# Minibinder variants against the arginine repressor

The target is the arginine repressor from the Terrabacteria group.

Target sequence: MAGRSAGRTPPRDAGRSDREHRIREIIARHPVGTQEELAATLRRQGLAVTQATVSRDIKRLGLVKAPSGDGRPRYVLPERPSPVDVLRRLRLAIDEYVLSIDAGEDLVVIHTLTGCANAVAEAVDAMAWEDVVGTVAGDNTILVVPRRRAARARVLGRLRALIEGGLGDHRR

Starting minibinder: MVVEAQFEDGVYYLWVYKDEDAEEPLYVGEADAPPDITEELLVLQMIFELNDEGASDEEAKAIARVFEKLARKIEAANQ

Predicted complex (target, then binder):
């Protein structure tokens, strides 16, 4: 352990949070229509970024191109919940409405309070897990469709971790 | 197994090495920590990050327990 602590990461001027903050400021104040323009603007502000880094930032922030007053598309930040907010909403929905989680041979099944299945299913869908093809909600039951057999186990494990509050110290 | 954590600008970073001699981390993770974040949500983010890196559920939880203790020490040191 001791040999690994020598100032490794993150470098102060390459921090993800700082870069994201600057991107938000840039697109709020300037018409930026391409990844190359965004990268160039960040470099003018003193950040050592590659186009690949900027491309990943655009995906992570959920930036989209939207029409502007001059007819050329520009990047905007849509009003979307952050990934941690999506997780928070799912955790709360599970805590409030979910009675149990179980699995059959091919599906994961979530049982909810009557009338609550749709809200829980929407929160699960919002996580956009690659391992989940989709969900179907009844009135008190949700079918979660895993992408494949191995994905079912991972999906079940994630849902159980959510019920347990992570490490299991806080649960029923 | 050797676990390191750091907090910078609202993000916890995690590096997991196989042993003291490893030059490259076995797993890496990042967790967003806005001011109202709970330990449960920090831990859940790290468990899912570790799962995405290939850790089993049991391994991810074991590492996340270490992460939780490191995060508490980081919080205490900043007070």
């Amino acid at each position: 352990m001791a040999g690994r602590s020598a100032g490794r990461t993150p470098p102060r001027d390459a921090g993800r949070s700082d870069r994201e903050h600057r991107i938000r400021e840039i697109i709020a104040r300037h018409p930026v229509g391409t990844q190359e323009e965004l990268a160039a603007t960040l470099r003018r502000q003193g950040l050592a970024v590659t186009q690949a880094t900027v491309s990943r930032d655009i995906k992570r922030l959920g930036l989209v191109k939207a029409p502007s007053g001059d007819g050329r598309p520009r990047y905007v930040l849509p009003e979307r919940p952050s990934p941690v907010d999506v997780l928070r909403r799912l955790r709360l929905a599970i805590d409030e409405y979910v009675l149990s989680i179980d699995a059959g041979e091919d599906l994961v099944v979530i049982h909810t309070l009557t009338g609550c299945a749709n809200a829980v299913a929407e929160a699960v869908d919002a996580m956009a897990w690659e391992d989940v093809v989709g969900t179907v909600a009844g009135d008190n039951t949700i079918l979660v469709v895993p992408r494949r057999r191995a994905a079912r186990a991972r999906v079940l494990g994630r849902l159980r971790a959510l019920i347990e509050g992570g490490l299991g110290d806080h649960r029923r | 197994m050797v676990v390191e954590a750091q907090f910078e600008d609202g993000v916890y970073y995690l590096w997991v090495y196989k042993d003291e001699d490893a030059e490259e981390p076995l797993y890496v993770g990042e967790a967003d920590a806005p001011p109202d974040i709970t330990e449960e949500l920090l831990v859940l983010q790290m468990i899912f990050e570790l799962n995405d890196e290939g850790a089993s559920d049991e391994e991810a939880k074991a590492i996340a327990r270490v992460f939780e203790k490191l995060a508490r020490k980081i919080e205490a040191a900043n007070q």

All structures and binding effects described here are computed, not measured.

## Asp21 to Trp

Mutating Asp21 to Trp, in a binder loop, makes predicted binding far weaker than that of the template, the best design so far (here the starting design). The aspartate has no stable contact with the target, so lost contacts do not explain why the variant cannot be docked with confidence. Asp21 stays.

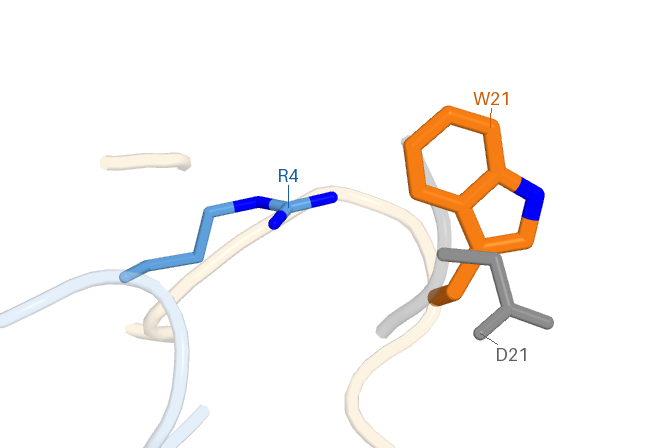
Asp21 to Trp, laid onto the template's pose, with the old side chain in gray, the new one in orange and target Arg4 in blue. Only one of the repeated predictions is pictured each time, with dashes for its possible hydrogen bonds; the text follows the consensus of the predictions, so the two can differ.

## Tyr17 to Ile

With Tyr17 to Ile in the binder's second strand, the variant ranks far lower and is dropped. The tyrosine only grazes target Arg8, yet the variant has no reliable modelled pose. So faint a contact does not account for an effect this large.

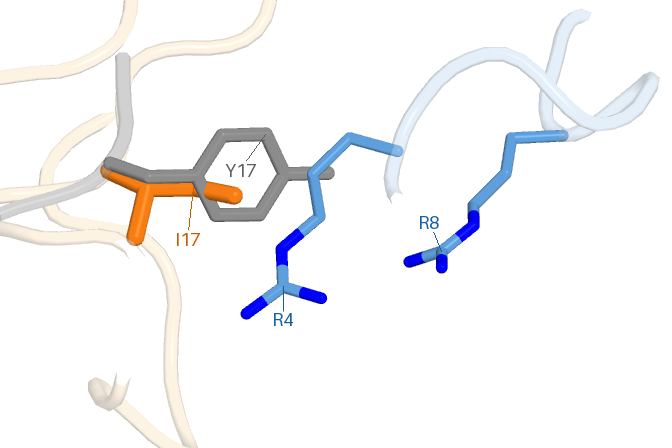
Tyr17 to Ile, overlaid on the template's pose, with target Arg4 and Arg8.

## Glu4 to Ile

Glu4 to Ile, in the binder's first strand, is predicted to impair binding severely. The glutamate merely brushes target Ser5, which does little to explain why the variant's placement becomes uncertain. The template is unchanged.

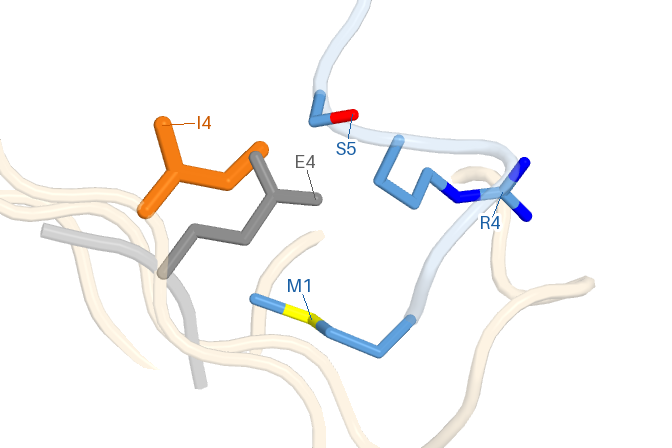
Glu4 to Ile, superimposed on the template's pose, with target Met1, Arg4 and Ser5.

## Gln6 to Glu and Glu68 to Arg

A variant combining Gln6 to Glu in the first strand with Glu68 to Arg in the second helix outperforms the template in silico. Binder position 6 trades a marginal contact with target Pro10 for one with Arg12. Where Glu68 only skims target Leu167, Arg68 packs against it, forms a salt bridge with target Asp169 and hydrogen-bonds to His170.

A positive side chain plausibly suits the neighborhood of Asp169 better than a negative one. However, the pose also shifts, and neither mutation is tested alone. Both enter the template.

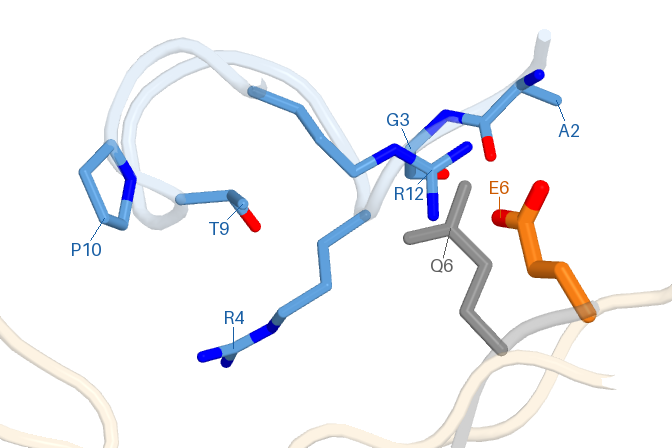
Gln6 to Glu, with target residues including Arg4, Pro10 and Arg12.

## Asn51 to Ile

Predicted binding is stronger with Asn51 to Ile, in the binder's first helix. The asparagine hardly reaches target Arg158, whereas isoleucine rests against Arg154, Gly157 and Arg158. Arginine has a nonpolar stem and glycine leaves the helix surface open, so this charged-looking patch probably welcomes a hydrophobic group of suitable shape.

Elsewhere, binder Glu8 gains a salt bridge to target Arg12, and binder Trp15 and Tyr17 settle against target Pro10 and Arg8, respectively. Binder Gln45 leaves target Val84. Ile51 is carried forward.

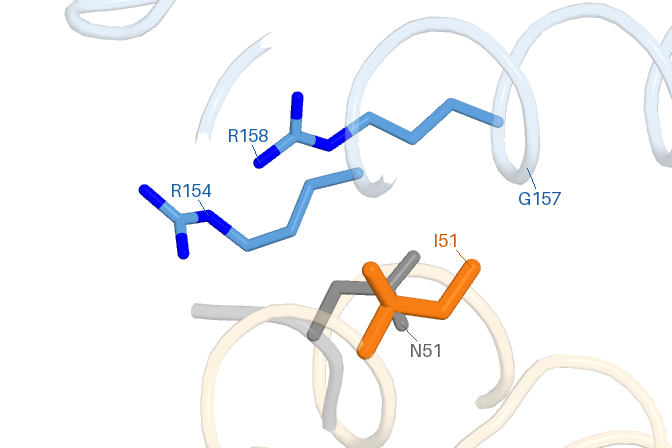
Asn51 to Ile, with target Arg154, Gly157 and Arg158.

## Glu49 to Asp

Glu49 to Asp, also in the first helix, leaves predicted binding about the same. Neither acid holds a steady target contact, which may be why shortening the side chain matters little. Binder Glu30 stops packing against target Arg60 at no evident cost. The template keeps Glu49.

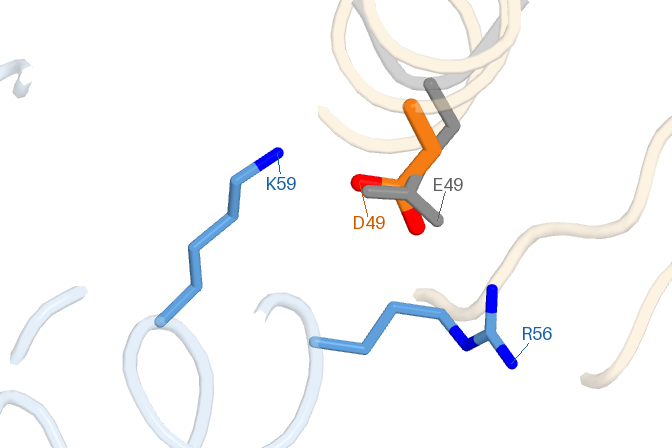
Glu49 to Asp, with target Arg56 and Lys59.

## Asp57 to Tyr

In the binder's second helix, Asp57 to Tyr is predicted to improve binding. The aspartate makes only glancing contact with target Gly157. Tyrosine lies across target Gly157, Arg160 and Ala161 and hydrogen-bonds to Glu164. Its ring likely covers the surface left open by the small glycine and alanine, while its hydroxyl offers a partner for the acid. This variant becomes the template.

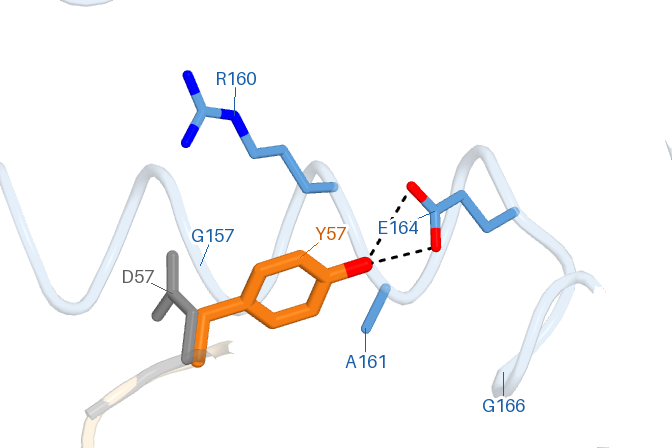
Asp57 to Tyr, with target Gly157, Arg160, Ala161 and Glu164.

## Phe48 to Val

The variant with Phe48 to Val, in the first helix, underperforms by a wide margin in silico. Phenylalanine reaches into a largely hydrophobic pocket formed by target Leu87, Met127, Trp129, Arg158 and Leu162. Valine retains only Arg158 and probably leaves the pocket unfilled. New contacts nearby, including those of binder Gln45 with target Val84 and Leu87, do not compensate. Phe48 is retained.

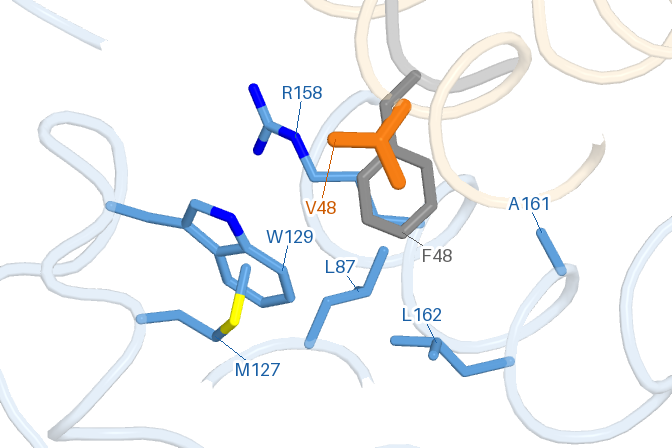
Phe48 to Val, with target Leu87, Met127, Trp129, Arg158 and Leu162.

## Tyr17 to Ser

Tyr17 to Ser ranks about level with the template. Serine gives up the packing against target Arg8, and binder Trp15 loses contact with target Pro11, so these contacts appear dispensable. The earlier isoleucine result may therefore reflect that particular side chain, or the different template, more than loss of the ring. Tyr17 remains.

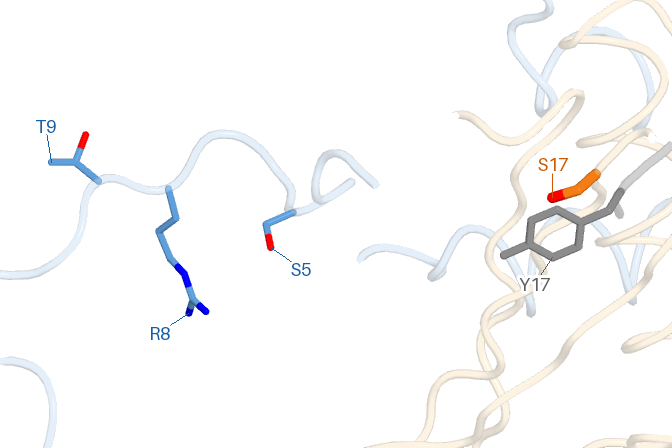
Tyr17 to Ser, with target Ser5, Arg8 and Thr9.

## Ile51 to Val

Shortening binder Ile51 to Val makes predicted binding much weaker. Valine still meets target Arg154 but no longer reaches Gly157 or Arg158. Both side chains are hydrophobic and beta-branched, which suggests that the reach of isoleucine's extra carbon matters. Binder Asp52 is no longer close to the like-charged target Asp131, but any relief is insufficient. The template keeps Ile51.

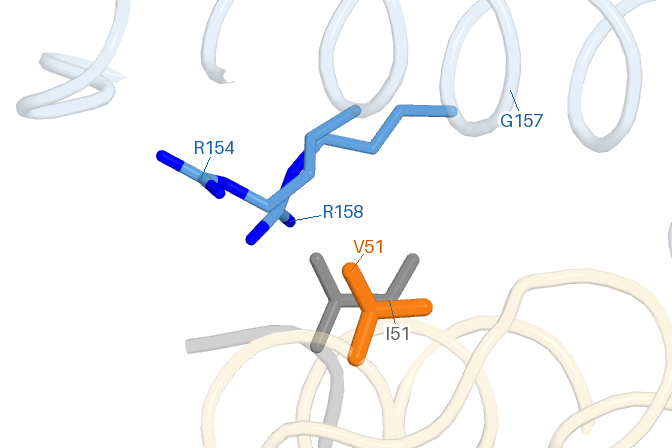
Ile51 to Val, with target Arg154, Gly157 and Arg158.

## Leu44 to Ile and Ala62 to Glu

Together, Leu44 to Ile in the first helix and Ala62 to Glu in the second rank higher than the template. Leucine contacts target Arg91, Ala161, Leu162 and Gly166. Isoleucine keeps Leu162 and Gly166 and exchanges the others for Leu87 and Gly165. Binder Pro34 also gains target Val84, while binder Phe48 loses target Met127.

Position 62 has no lasting target contact as either residue. A better fit at position 44 is thus plausible, although an indirect effect of Glu62 cannot be excluded. Both mutations are kept.

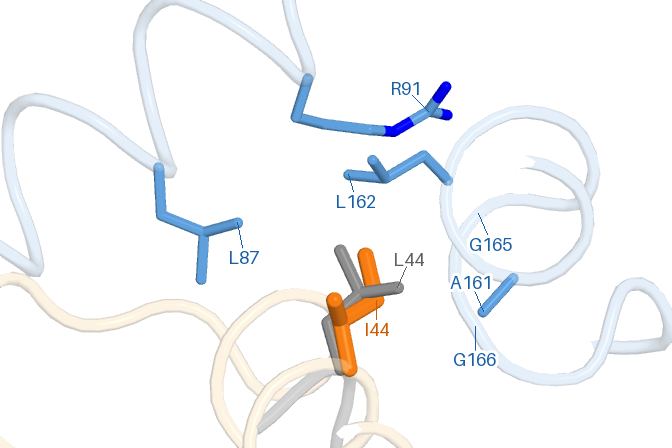
Leu44 to Ile, with target Leu87, Arg91, Ala161, Leu162, Gly165 and Gly166.

## Ile44 to Tyr and Ile51 to Tyr

Pairing Ile44 to Tyr with Ile51 to Tyr is predicted to impair binding greatly. Tyr44 keeps isoleucine's partners, adds target Arg91 and Ala161, and hydrogen-bonds to Arg91 and the target backbone. Tyr51 holds target Arg158 but loses Arg154 and Gly157. Binder Glu40 and Ile47 lose packing against target Gly165 and Ala161, respectively.

The bulky rings may keep the first helix from seating closely, though either mutation could be responsible. Added contacts at one position need not improve the whole interface. Both isoleucines stay.

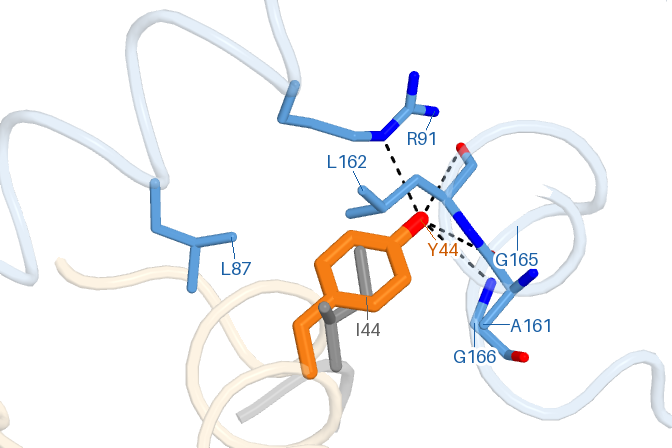
Ile44 to Tyr, with target Leu87, Arg91, Ala161, Leu162, Gly165 and Gly166.

## Ala22 to Asn

Ala22 to Asn, in a binder loop, roughly matches the template in silico. A backbone hydrogen bond with target Arg8 gives way to a faint contact, suggesting that the bond contributes little. The mutation is not adopted.

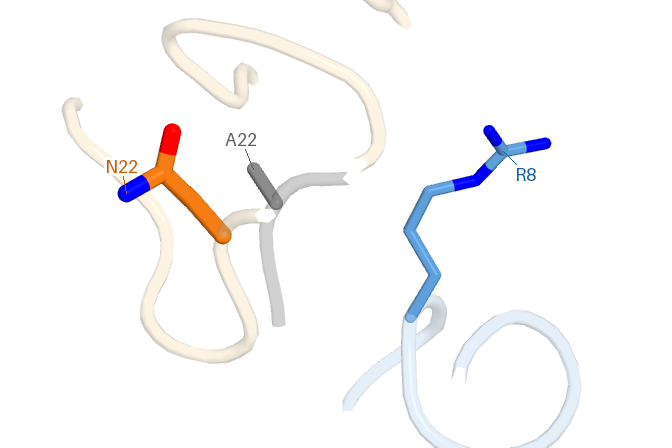
Ala22 to Asn, with target Arg8.

## Val66 to Ile

Predicted binding is essentially unchanged by Val66 to Ile in the second helix. Neither side chain engages the target consistently. Binder Tyr17 loses its packing against target Arg8, again with no apparent penalty. Val66 stays.

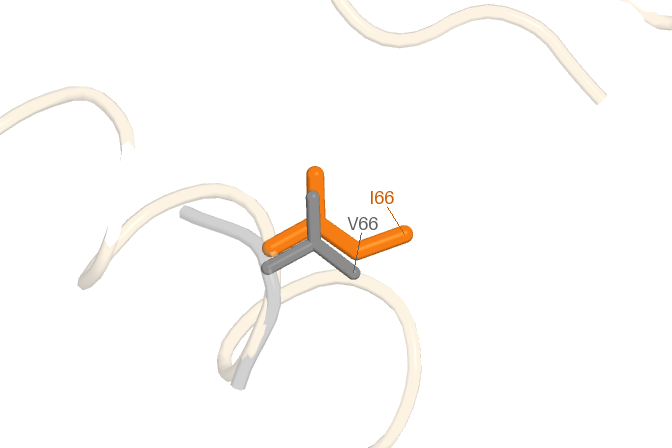
Val66 to Ile, with no target residue close enough to be drawn.

## Asp9 to Arg and Ile47 to Arg

The variant carrying Asp9 to Arg in a loop and Ile47 to Arg in the first helix ranks far lower. Binder position 9 loses a slight contact with target Ser17. Arg47 preserves isoleucine's contacts with target Ala161 and Gly166, adding a salt bridge to Glu164 and a hydrogen bond to the Gly166 backbone. Meanwhile, binder Tyr57 loses target Ala161.

Partly burying a charge and disturbing Tyr57 may cost more than the new bonds return. Arg9 could also be repelled by the target's arginine-rich N-terminal region, and the variant cannot separate these effects. Neither mutation is kept.

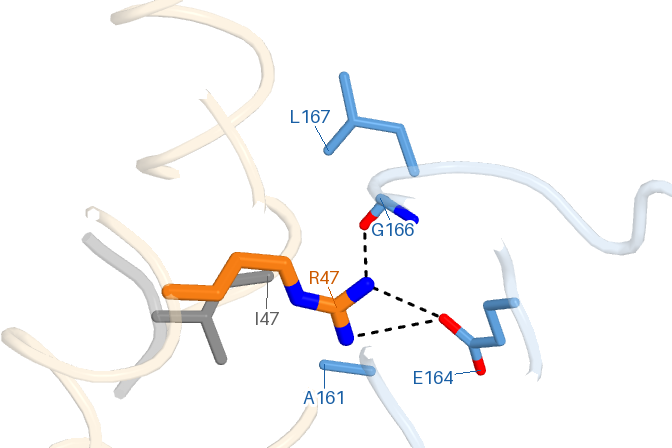
Ile47 to Arg, with target Ala161, Glu164, Gly166 and Leu167.

## The final design

The best design carries Gln6 to Glu, Leu44 to Ile, Asn51 to Ile, Asp57 to Tyr, Ala62 to Glu and Glu68 to Arg. Its predicted binding is far stronger than the starting design's, and its interface is modelled with confidence.

Final sequence: MVVEAEFEDGVYYLWVYKDEDAEEPLYVGEADAPPDITEELLVIQMIFELIDEGASYEEAKEIARVFRKLARKIEAANQ

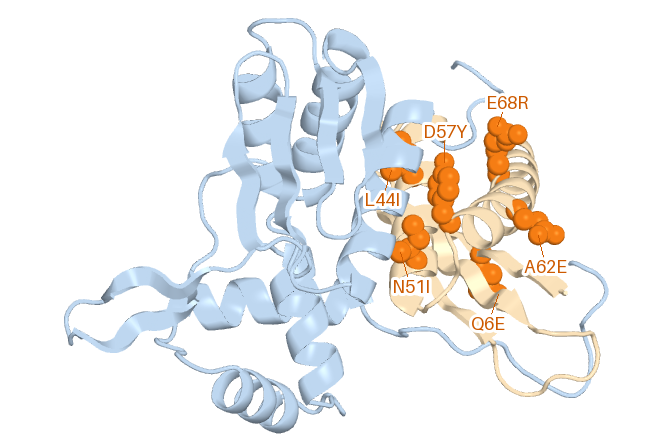
The final complex, with the target in pale blue, the binder in pale orange and side chains that differ from the start as orange spheres.

## What this target wants from a binder

The predictions favor a closely fitted hydrophobic face on the binder's first helix. Position 48 prefers the large phenylalanine against target Leu87, Trp129 and Leu162, and position 51 prefers isoleucine across target Arg154, Gly157 and Arg158. Aliphatic Leu41, Ile44 and Ile47 fill out this binder face. On the second helix, Tyr57 extends it over target Gly157 and Ala161.

Around this core, the modelled charges are mostly complementary. Binder Glu6, Glu8, Glu30, Asp32, Asp36, Glu40 and Asp52 pair with target arginines, while binder Lys61 and Arg68 meet target Glu164 and Asp169. None of these pairings is tested in isolation.

The predictions disfavor shrinking binder position 48 or 51 to valine, placing tyrosines at both 44 and 51, and placing arginines at both 9 and 47. In the starting design they also disfavor Ile4, Ile17 and Trp21, for reasons the contacts leave open.